# A nanobody against a DinB-like domain-containing protein

The target is a DinB-like domain-containing protein from Actinomycetota, and the sequence used may be a single domain of it.

Target sequence: MTITPDTKDWTWVLREACPECGFTAAAAPPQDVADRIRQHPARWARVLGRADAAVRPSRGVWSPTEYAAHVRDMYRVFDERLRLVQEVDDPEFADWDQDEAAIAGDYASLVPEDVADDLATAIGRIAATLDAVPGQGWVRPCRRSNGSVFTAGSLAQYMLHDDVHHLHDVAG

Starting nanobody (VHH): QLQLVESGGGLVQAGGSMRLSCAASGTLNFTLDGWHRQAPGKQRELVAKIDDGRTYYDDSVKGRFTISRDNTKNTVYLQMNSLKVEDTAVYYCAALIRSSYGAYYWGQGTQVTVSS

Predicted starting complex, target first:
Amino acid sequence: MTITPDTKDWTWVLREACPECGFTAAAAPPQDVADRIRQHPARWARVLGRADAAVRPSRGVWSPTEYAAHVRDMYRVFDERLRLVQEVDDPEFADWDQDEAAIAGDYASLVPEDVADDLATAIGRIAATLDAVPGQGWVRPCRRSNGSVFTAGSLAQYMLHDDVHHLHDVAG
Amino acid sequence: QLQLVESGGGLVQAGGSMRLSCAASGTLNFTLDGWHRQAPGKQRELVAKIDDGRTYYDDSVKGRFTISRDNTKNTVYLQMNSLKVEDTAVYYCAALIRSSYGAYYWGQGTQVTVSS
Repeated sequence: MTITPDTKDWTWVLREACPECGFTAAAAPPQDVADRIRQHPARWARVLGRADAAVRPSRGVWSPTEYAAHVRDMYRVFDERLRLVQEVDDPEFADWDQDEAAIAGDYASLVPEDVADDLATAIGRIAATLDAVPGQGWVRPCRRSNGSVFTAGSLAQYMLHDDVHHLHDVAG
Repeated sequence: QLQLVESGGGLVQAGGSMRLSCAASGTLNFTLDGWHRQAPGKQRELVAKIDDGRTYYDDSVKGRFTISRDNTKNTVYLQMNSLKVEDTAVYYCAALIRSSYGAYYWGQGTQVTVSS
């Protein structure tokens, strides 16, 4: 059983508050993102300790474990992207298909404790990458193959929204 | 780091020929991937690609364009023959950065203008 693909462009969240989770990019300066995400492993660990952590609440909605695995993989992708934007002028990143990644990674079979550990590791790695960004490094441009344009800073804010949003989805 | 320098563009009459080159340098691990173009008001499209000795051409240029690579010079070429007005575009070479999730670096482009 597959989750319905999310085809919407979420880049608007960089300009407006998210009506669902309340995220506001203006309240999350890029320089603060590393410290923000360092607080998230404990929140995810509590969510993934629930008895129903691996249970989908309905046919079309991921379990908390599947959402956490998605956030883990998102951080792995964005760690590479944030490092590349410091080394290459205006790199163009291939689209990452989260639904294909979920199928290939067999998210439905993952063990909550293992995902919690993997996610904490992924967060630690990208937090270190973010700490290493020099001041002018935040304004360096990049783009996705679908045409979305970012800076390293707005890319960091964009990924933070994904984590915040999915913590909201799972009441973490 | 990575640098791509396209050259060889300019103005040419329909039916004419032109050769583009793209020289690459830098410390990043990459493969020169091929040529793309962007016509005014249109999206960038793949024109020709060379990967491990195999070539690909968009149907609109098959038989007219030839891609080749000189690995000793880190340079990729596009020979364009029988040029048409619709080939008018900015031509970009692309480097595929060796990475887990895929990234491209694009040159600044070289203008090709085909007059009728």

All structures and binding effects described here are computed, and nothing has been measured. Residues are numbered sequentially along each chain, without an antibody numbering scheme.

The starting design lays its third binding loop, CDR3, against a target helix and the loop that follows it. Binder Ser99, Ser100 and Tyr101 gather around Glu80 on the helix, while binder Ile97 rests on target Leu84 and Val88. Binder residues Gly102 to Tyr105 run alongside the target loop, pairing backbones with its Ala94 and Glu92. From the nanobody framework, Gln1 touches target Glu87, Trp106 hydrogen-bonds to target Glu92, and Arg44 forms a salt bridge with Glu92.

Each variant is made from the best design so far, called the reference, and compared with it.

## 1. Leu28Val

Binder Leu28, in CDR1, only grazes target Glu87 and Val88. With valine in its place, predicted binding is stronger, and this variant becomes the reference. Val28 settles against target Val88, although binder Ser99 loses its hydrogen bond to target Glu80. The shorter branched side chain probably fits this nonpolar spot more neatly.

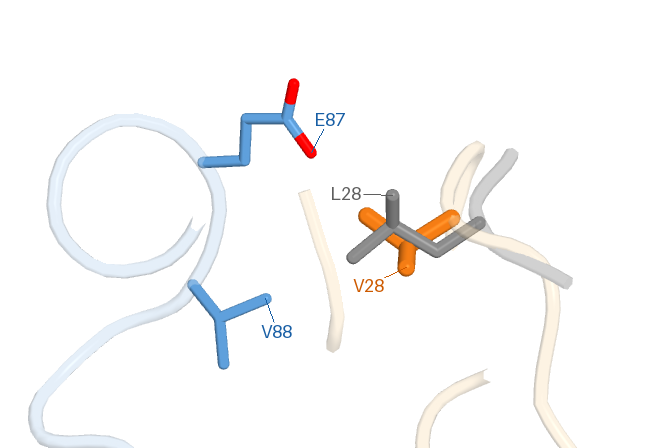
Leu28Val beside target Glu87 and Val88, with the old side chain in gray, the new one in orange and target residues in blue. The close-ups each come from a single predicted structure, whose polar contacts are dashed; a bond that most other predictions lack is treated as absent in the text.

## 2. Tyr105Pro

In CDR3, Tyr105 lies against target Val88 and Asp89. The proline variant is predicted to bind far more weakly, and it cannot be placed reliably on the target. Proline removes the aromatic surface and restricts the backbone, either of which could unsettle this stretch.

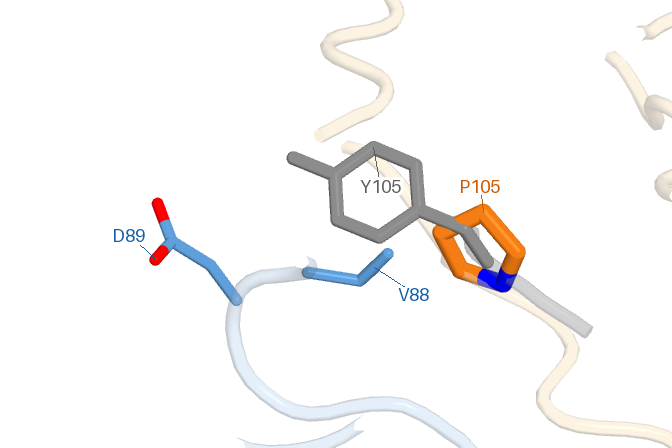
Tyr105Pro laid onto the earlier design's pose, with target Val88 and Asp89.

## 3. Gly102Ser

Gly102 of CDR3 shares a backbone hydrogen bond with target Ala94. Predicted affinity falls sharply with serine, and no trustworthy arrangement of the complex emerges. The position may lack room for a side chain, or need a backbone shape that glycine adopts most easily.

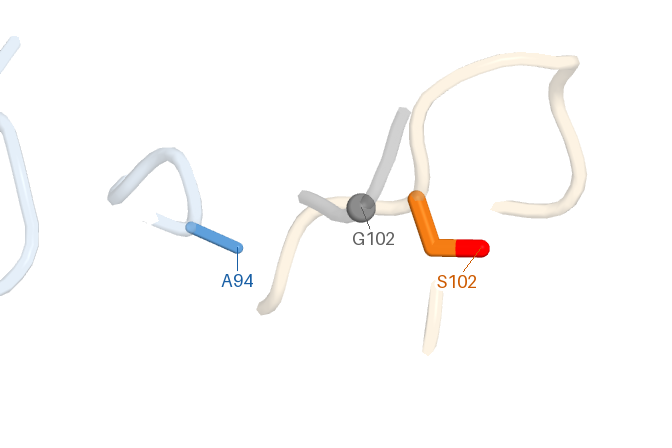
Gly102Ser with target Ala94.

## 4. Ser99Asn

In the reference, CDR3 residue Ser99 makes only slight contact with target Glu80 and Leu84. The asparagine variant scores far below the reference. Its position on the target is uncertain, so contacts offer no explanation, though the larger amide might disturb the fold of CDR3 beside the helix.

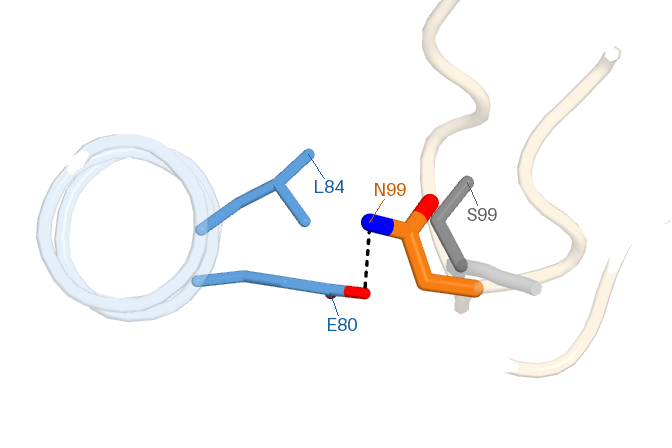
Ser99Asn with target Glu80 and Leu84.

## 5. Val28Glu

Val28, carried forward in CDR1, sits against target Val88. Glutamate here makes predicted binding much weaker and leaves the binding geometry unresolved. A carboxylate is probably a poor partner for valine, and nearby target Glu87 may repel it.

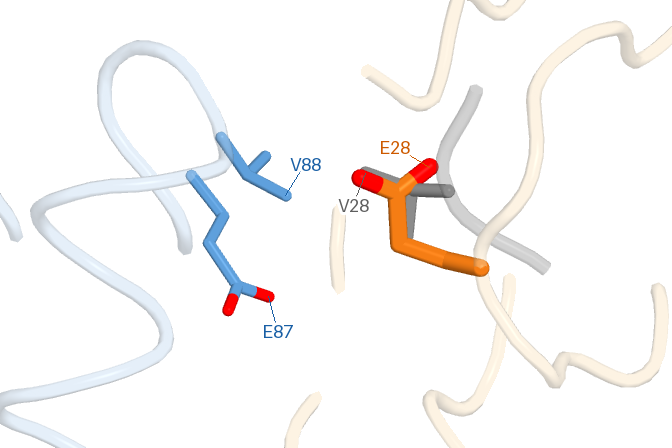
Val28Glu with target Glu87 and Val88.

## 6. Thr31Ile

Thr31 in CDR1 has no consistent contact with the target. The isoleucine variant is predicted to bind worse. Ile31 makes no lasting contact either, while binder Ser99 regains its hydrogen bond to target Glu80. These contacts do not explain the decline.

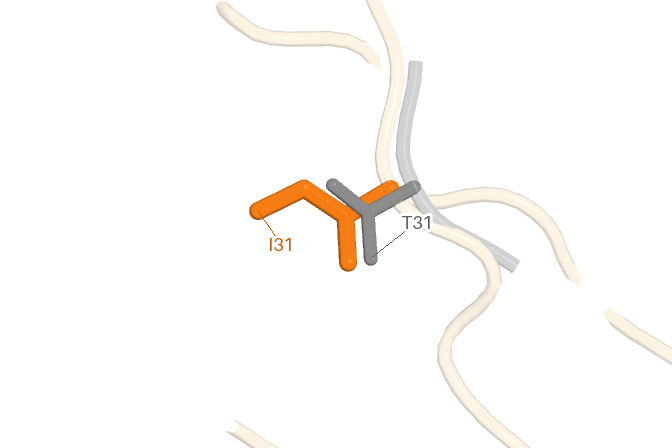
Thr31Ile, with no target residue close enough to be drawn.

## 7. Tyr104Thr

Tyr104 in CDR3 meets target Glu92 through a hydrogen bond between their backbones. Predicted affinity rises with threonine, and the change joins Leu28Val in a new reference. The backbone bond persists, and no new contact appears. Threonine, branched at its beta carbon, favors an extended backbone and may therefore steady the pairing with the target loop.

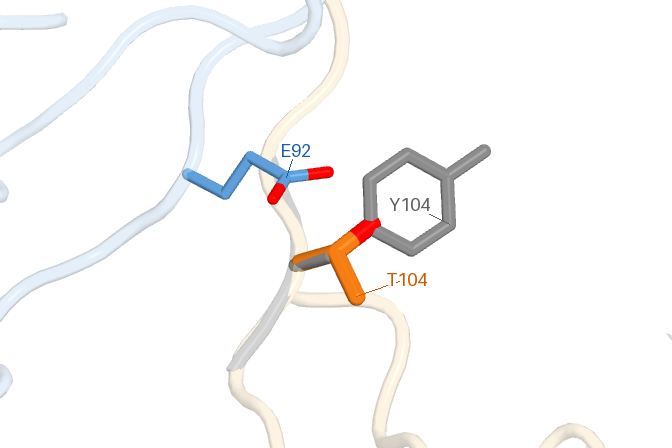
Tyr104Thr with target Glu92.

## 8. Thr104Ser

Binder Thr104 holds that backbone bond to target Glu92, and serine differs from it by one methyl group. This variant scores below the reference, so threonine stays. The bond survives, and binder Arg44 forms a salt bridge with Glu92 that the reference lacks. A decline despite this gain suggests that threonine's branching helps hold the local shape.

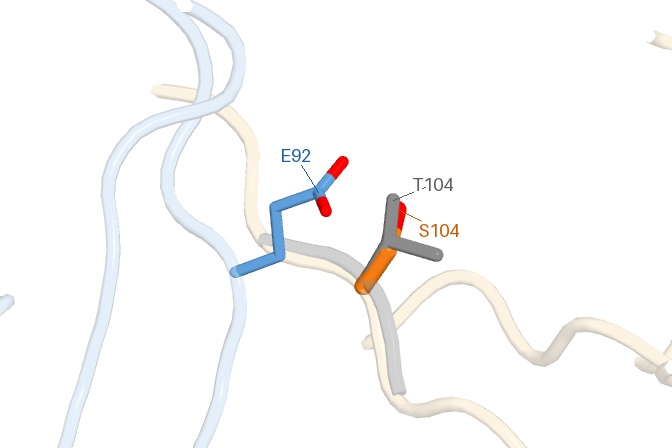
Thr104Ser with target Glu92.

## 9. Leu96Lys

Leu96, near the beginning of CDR3, does not steadily touch the target. Predicted binding is far weaker with lysine. The new residue also has no regular partner on the target, so the cause is probably indirect: leucine may support CDR3 through nonpolar packing within the nanobody, which a charge would disrupt.

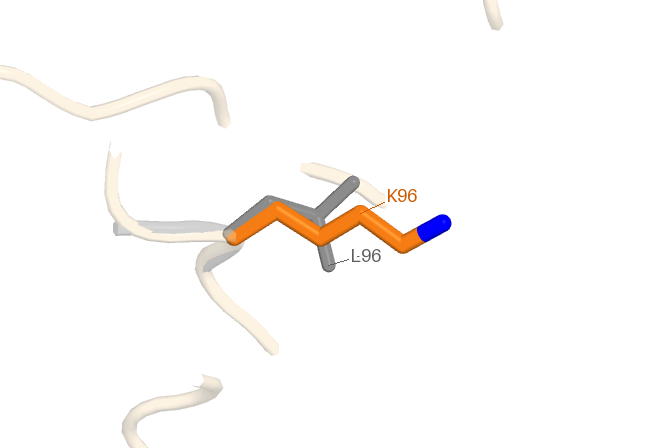
Leu96Lys, with no target residue near enough to show.

## 10. Ile97Phe

Ile97 of CDR3 rests on target Val88 in the reference. With phenylalanine, predicted affinity falls steeply. The ring reaches both Leu84 and Val88 of the target, and binder Val28 gains contact with target Glu87, but binder Ser100 and Tyr101 lose their backbone hydrogen bonds to target Glu80. The extra bulk seems to displace CDR3 from a polar anchor that matters more than the added packing.

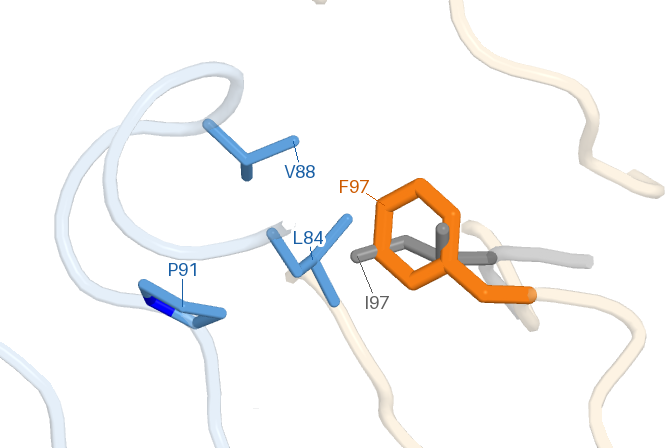
Ile97Phe with target Leu84, Val88 and Pro91.

## 11. Arg98Leu

Arg98 lies in CDR3 without a persistent target contact. The leucine variant is predicted to bind more weakly. Leu98 finds no steady partner either, although binder Ser99 now touches and hydrogen-bonds to target Glu80. The contacts leave the result unexplained; one possibility is that arginine offers long-range attraction to this acidic surface.

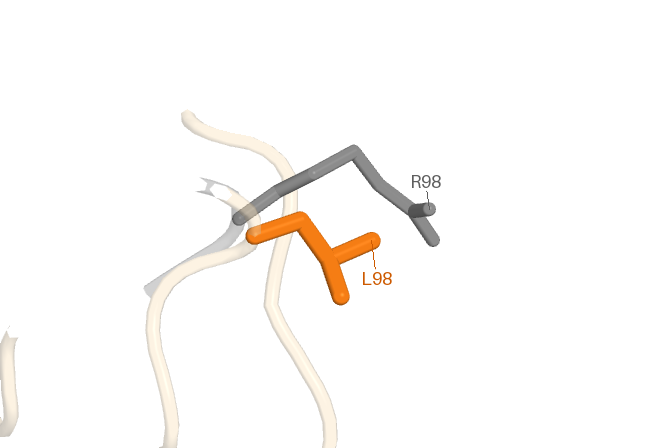
Arg98Leu, with no target residue within drawing distance.

## 12. Ser100Gly

The backbone of Ser100, in CDR3, hydrogen-bonds to target Glu80. Glycine here scores far below the reference. The bond disappears and Gly100 merely brushes Glu80. Binder Ile97 gains contact with target Leu84 and binder Ser99 bonds to Glu80, yet these do not compensate. Glycine's flexibility probably loosens the turn that presents the backbone to the helix.

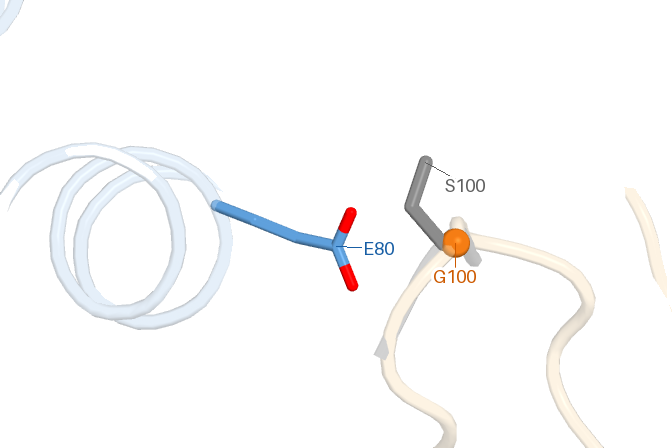
Ser100Gly with target Glu80.

## 13. Ile97Thr

Binder Ile97 makes nonpolar contact with target Val88; threonine is similarly branched but smaller and polar. The variant is predicted to bind far worse, and no dependable placement is found. Together with the phenylalanine result, this suggests that the site needs both nonpolar character and a particular size.

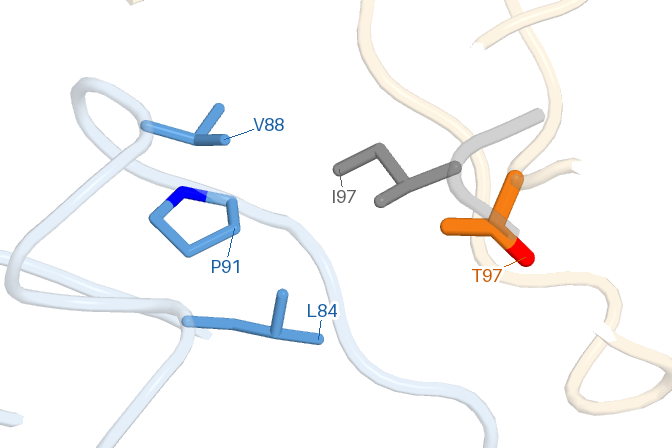
Ile97Thr laid onto the earlier design's pose, with target Leu84, Val88 and Pro91.

## 14. Gly102Glu

Binder Gly102 pairs its backbone with that of target Ala94. Predicted binding is much weaker with glutamate. The pairing remains, and binder Ile97 and Ser99 gain contacts with target Leu84 and Glu80 respectively, so no lost contact accounts for the result. Since serine also fares badly, a side chain here may strain the loop, with negative charge perhaps adding to the cost.

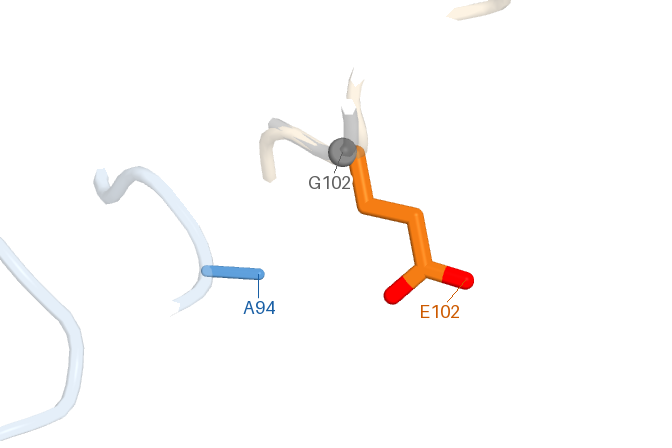
Gly102Glu with target Ala94.

## 15. Tyr101Phe

Tyr101 of CDR3 lies across target Arg76, Val77 and Glu80, and its backbone hydrogen-bonds to Glu80. When phenylalanine replaces it, predicted affinity falls a long way. All those contacts remain, and binder Ile97 and Ser99 again add contacts with target Leu84 and Glu80. The missing hydroxyl appears to matter, perhaps by suiting the polar surroundings, but the contacts do not show how.

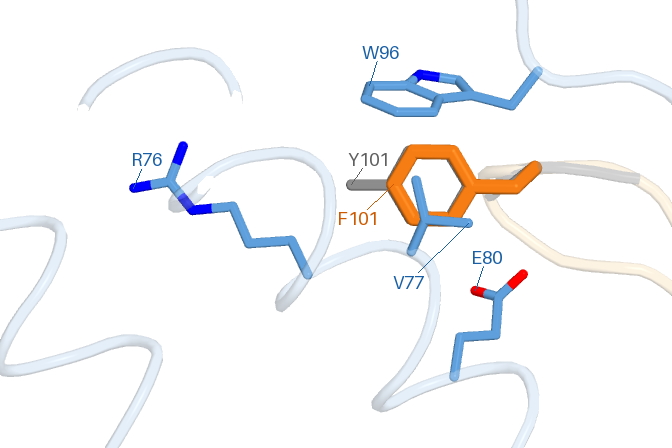
Tyr101Phe with target Arg76, Val77, Glu80 and Trp96.

## The final design and what the target wants

The best design is variant 7, which carries Leu28Val and Tyr104Thr. It is predicted to bind far more tightly than the starting design, and its interface is modelled with moderate confidence.

Final sequence: QLQLVESGGGLVQAGGSMRLSCAASGTVNFTLDGWHRQAPGKQRELVAKIDDGRTYYDDSVKGRFTISRDNTKNTVYLQMNSLKVEDTAVYYCAALIRSSYGATYWGQGTQVTVSS

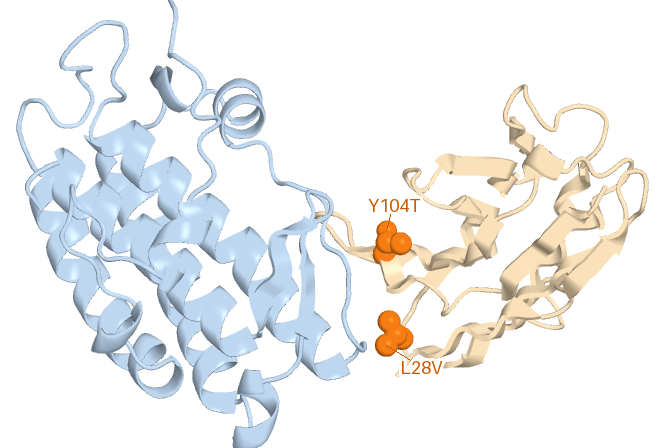
The whole final complex, with the target in pale blue, the binder in pale orange and the changed side chains, Val28 and Thr104, as orange spheres.

The predictions favor a binder that meets this target with a well-shaped CDR3 backbone. Binder Ser100 and Tyr101 make backbone hydrogen bonds to target Glu80, while binder Gly102 and Thr104 pair with target Ala94 and Glu92. Among the residues tried, the preferred ones are serine at 99 and 100, tyrosine with its hydroxyl at 101, glycine at 102 and beta-branched threonine at 104.

Around target Val88, the predictions favor nonpolar binder surfaces of fitting size: compact Val28, aliphatic Ile97 and the ring of Tyr105. Binder Gln1, Ala103 and Trp106 also contact the target, but no variant tests them.

Changes to avoid in the binder are negative charge at 28, a side chain at 102, a bulky or polar residue at 97, glycine at 100 and proline at 105. The predictions also favor keeping Thr31, Leu96 and Arg98, although none steadily touches the target. Added contacts alone are a poor guide, since several variants gain them and are still predicted to bind worse.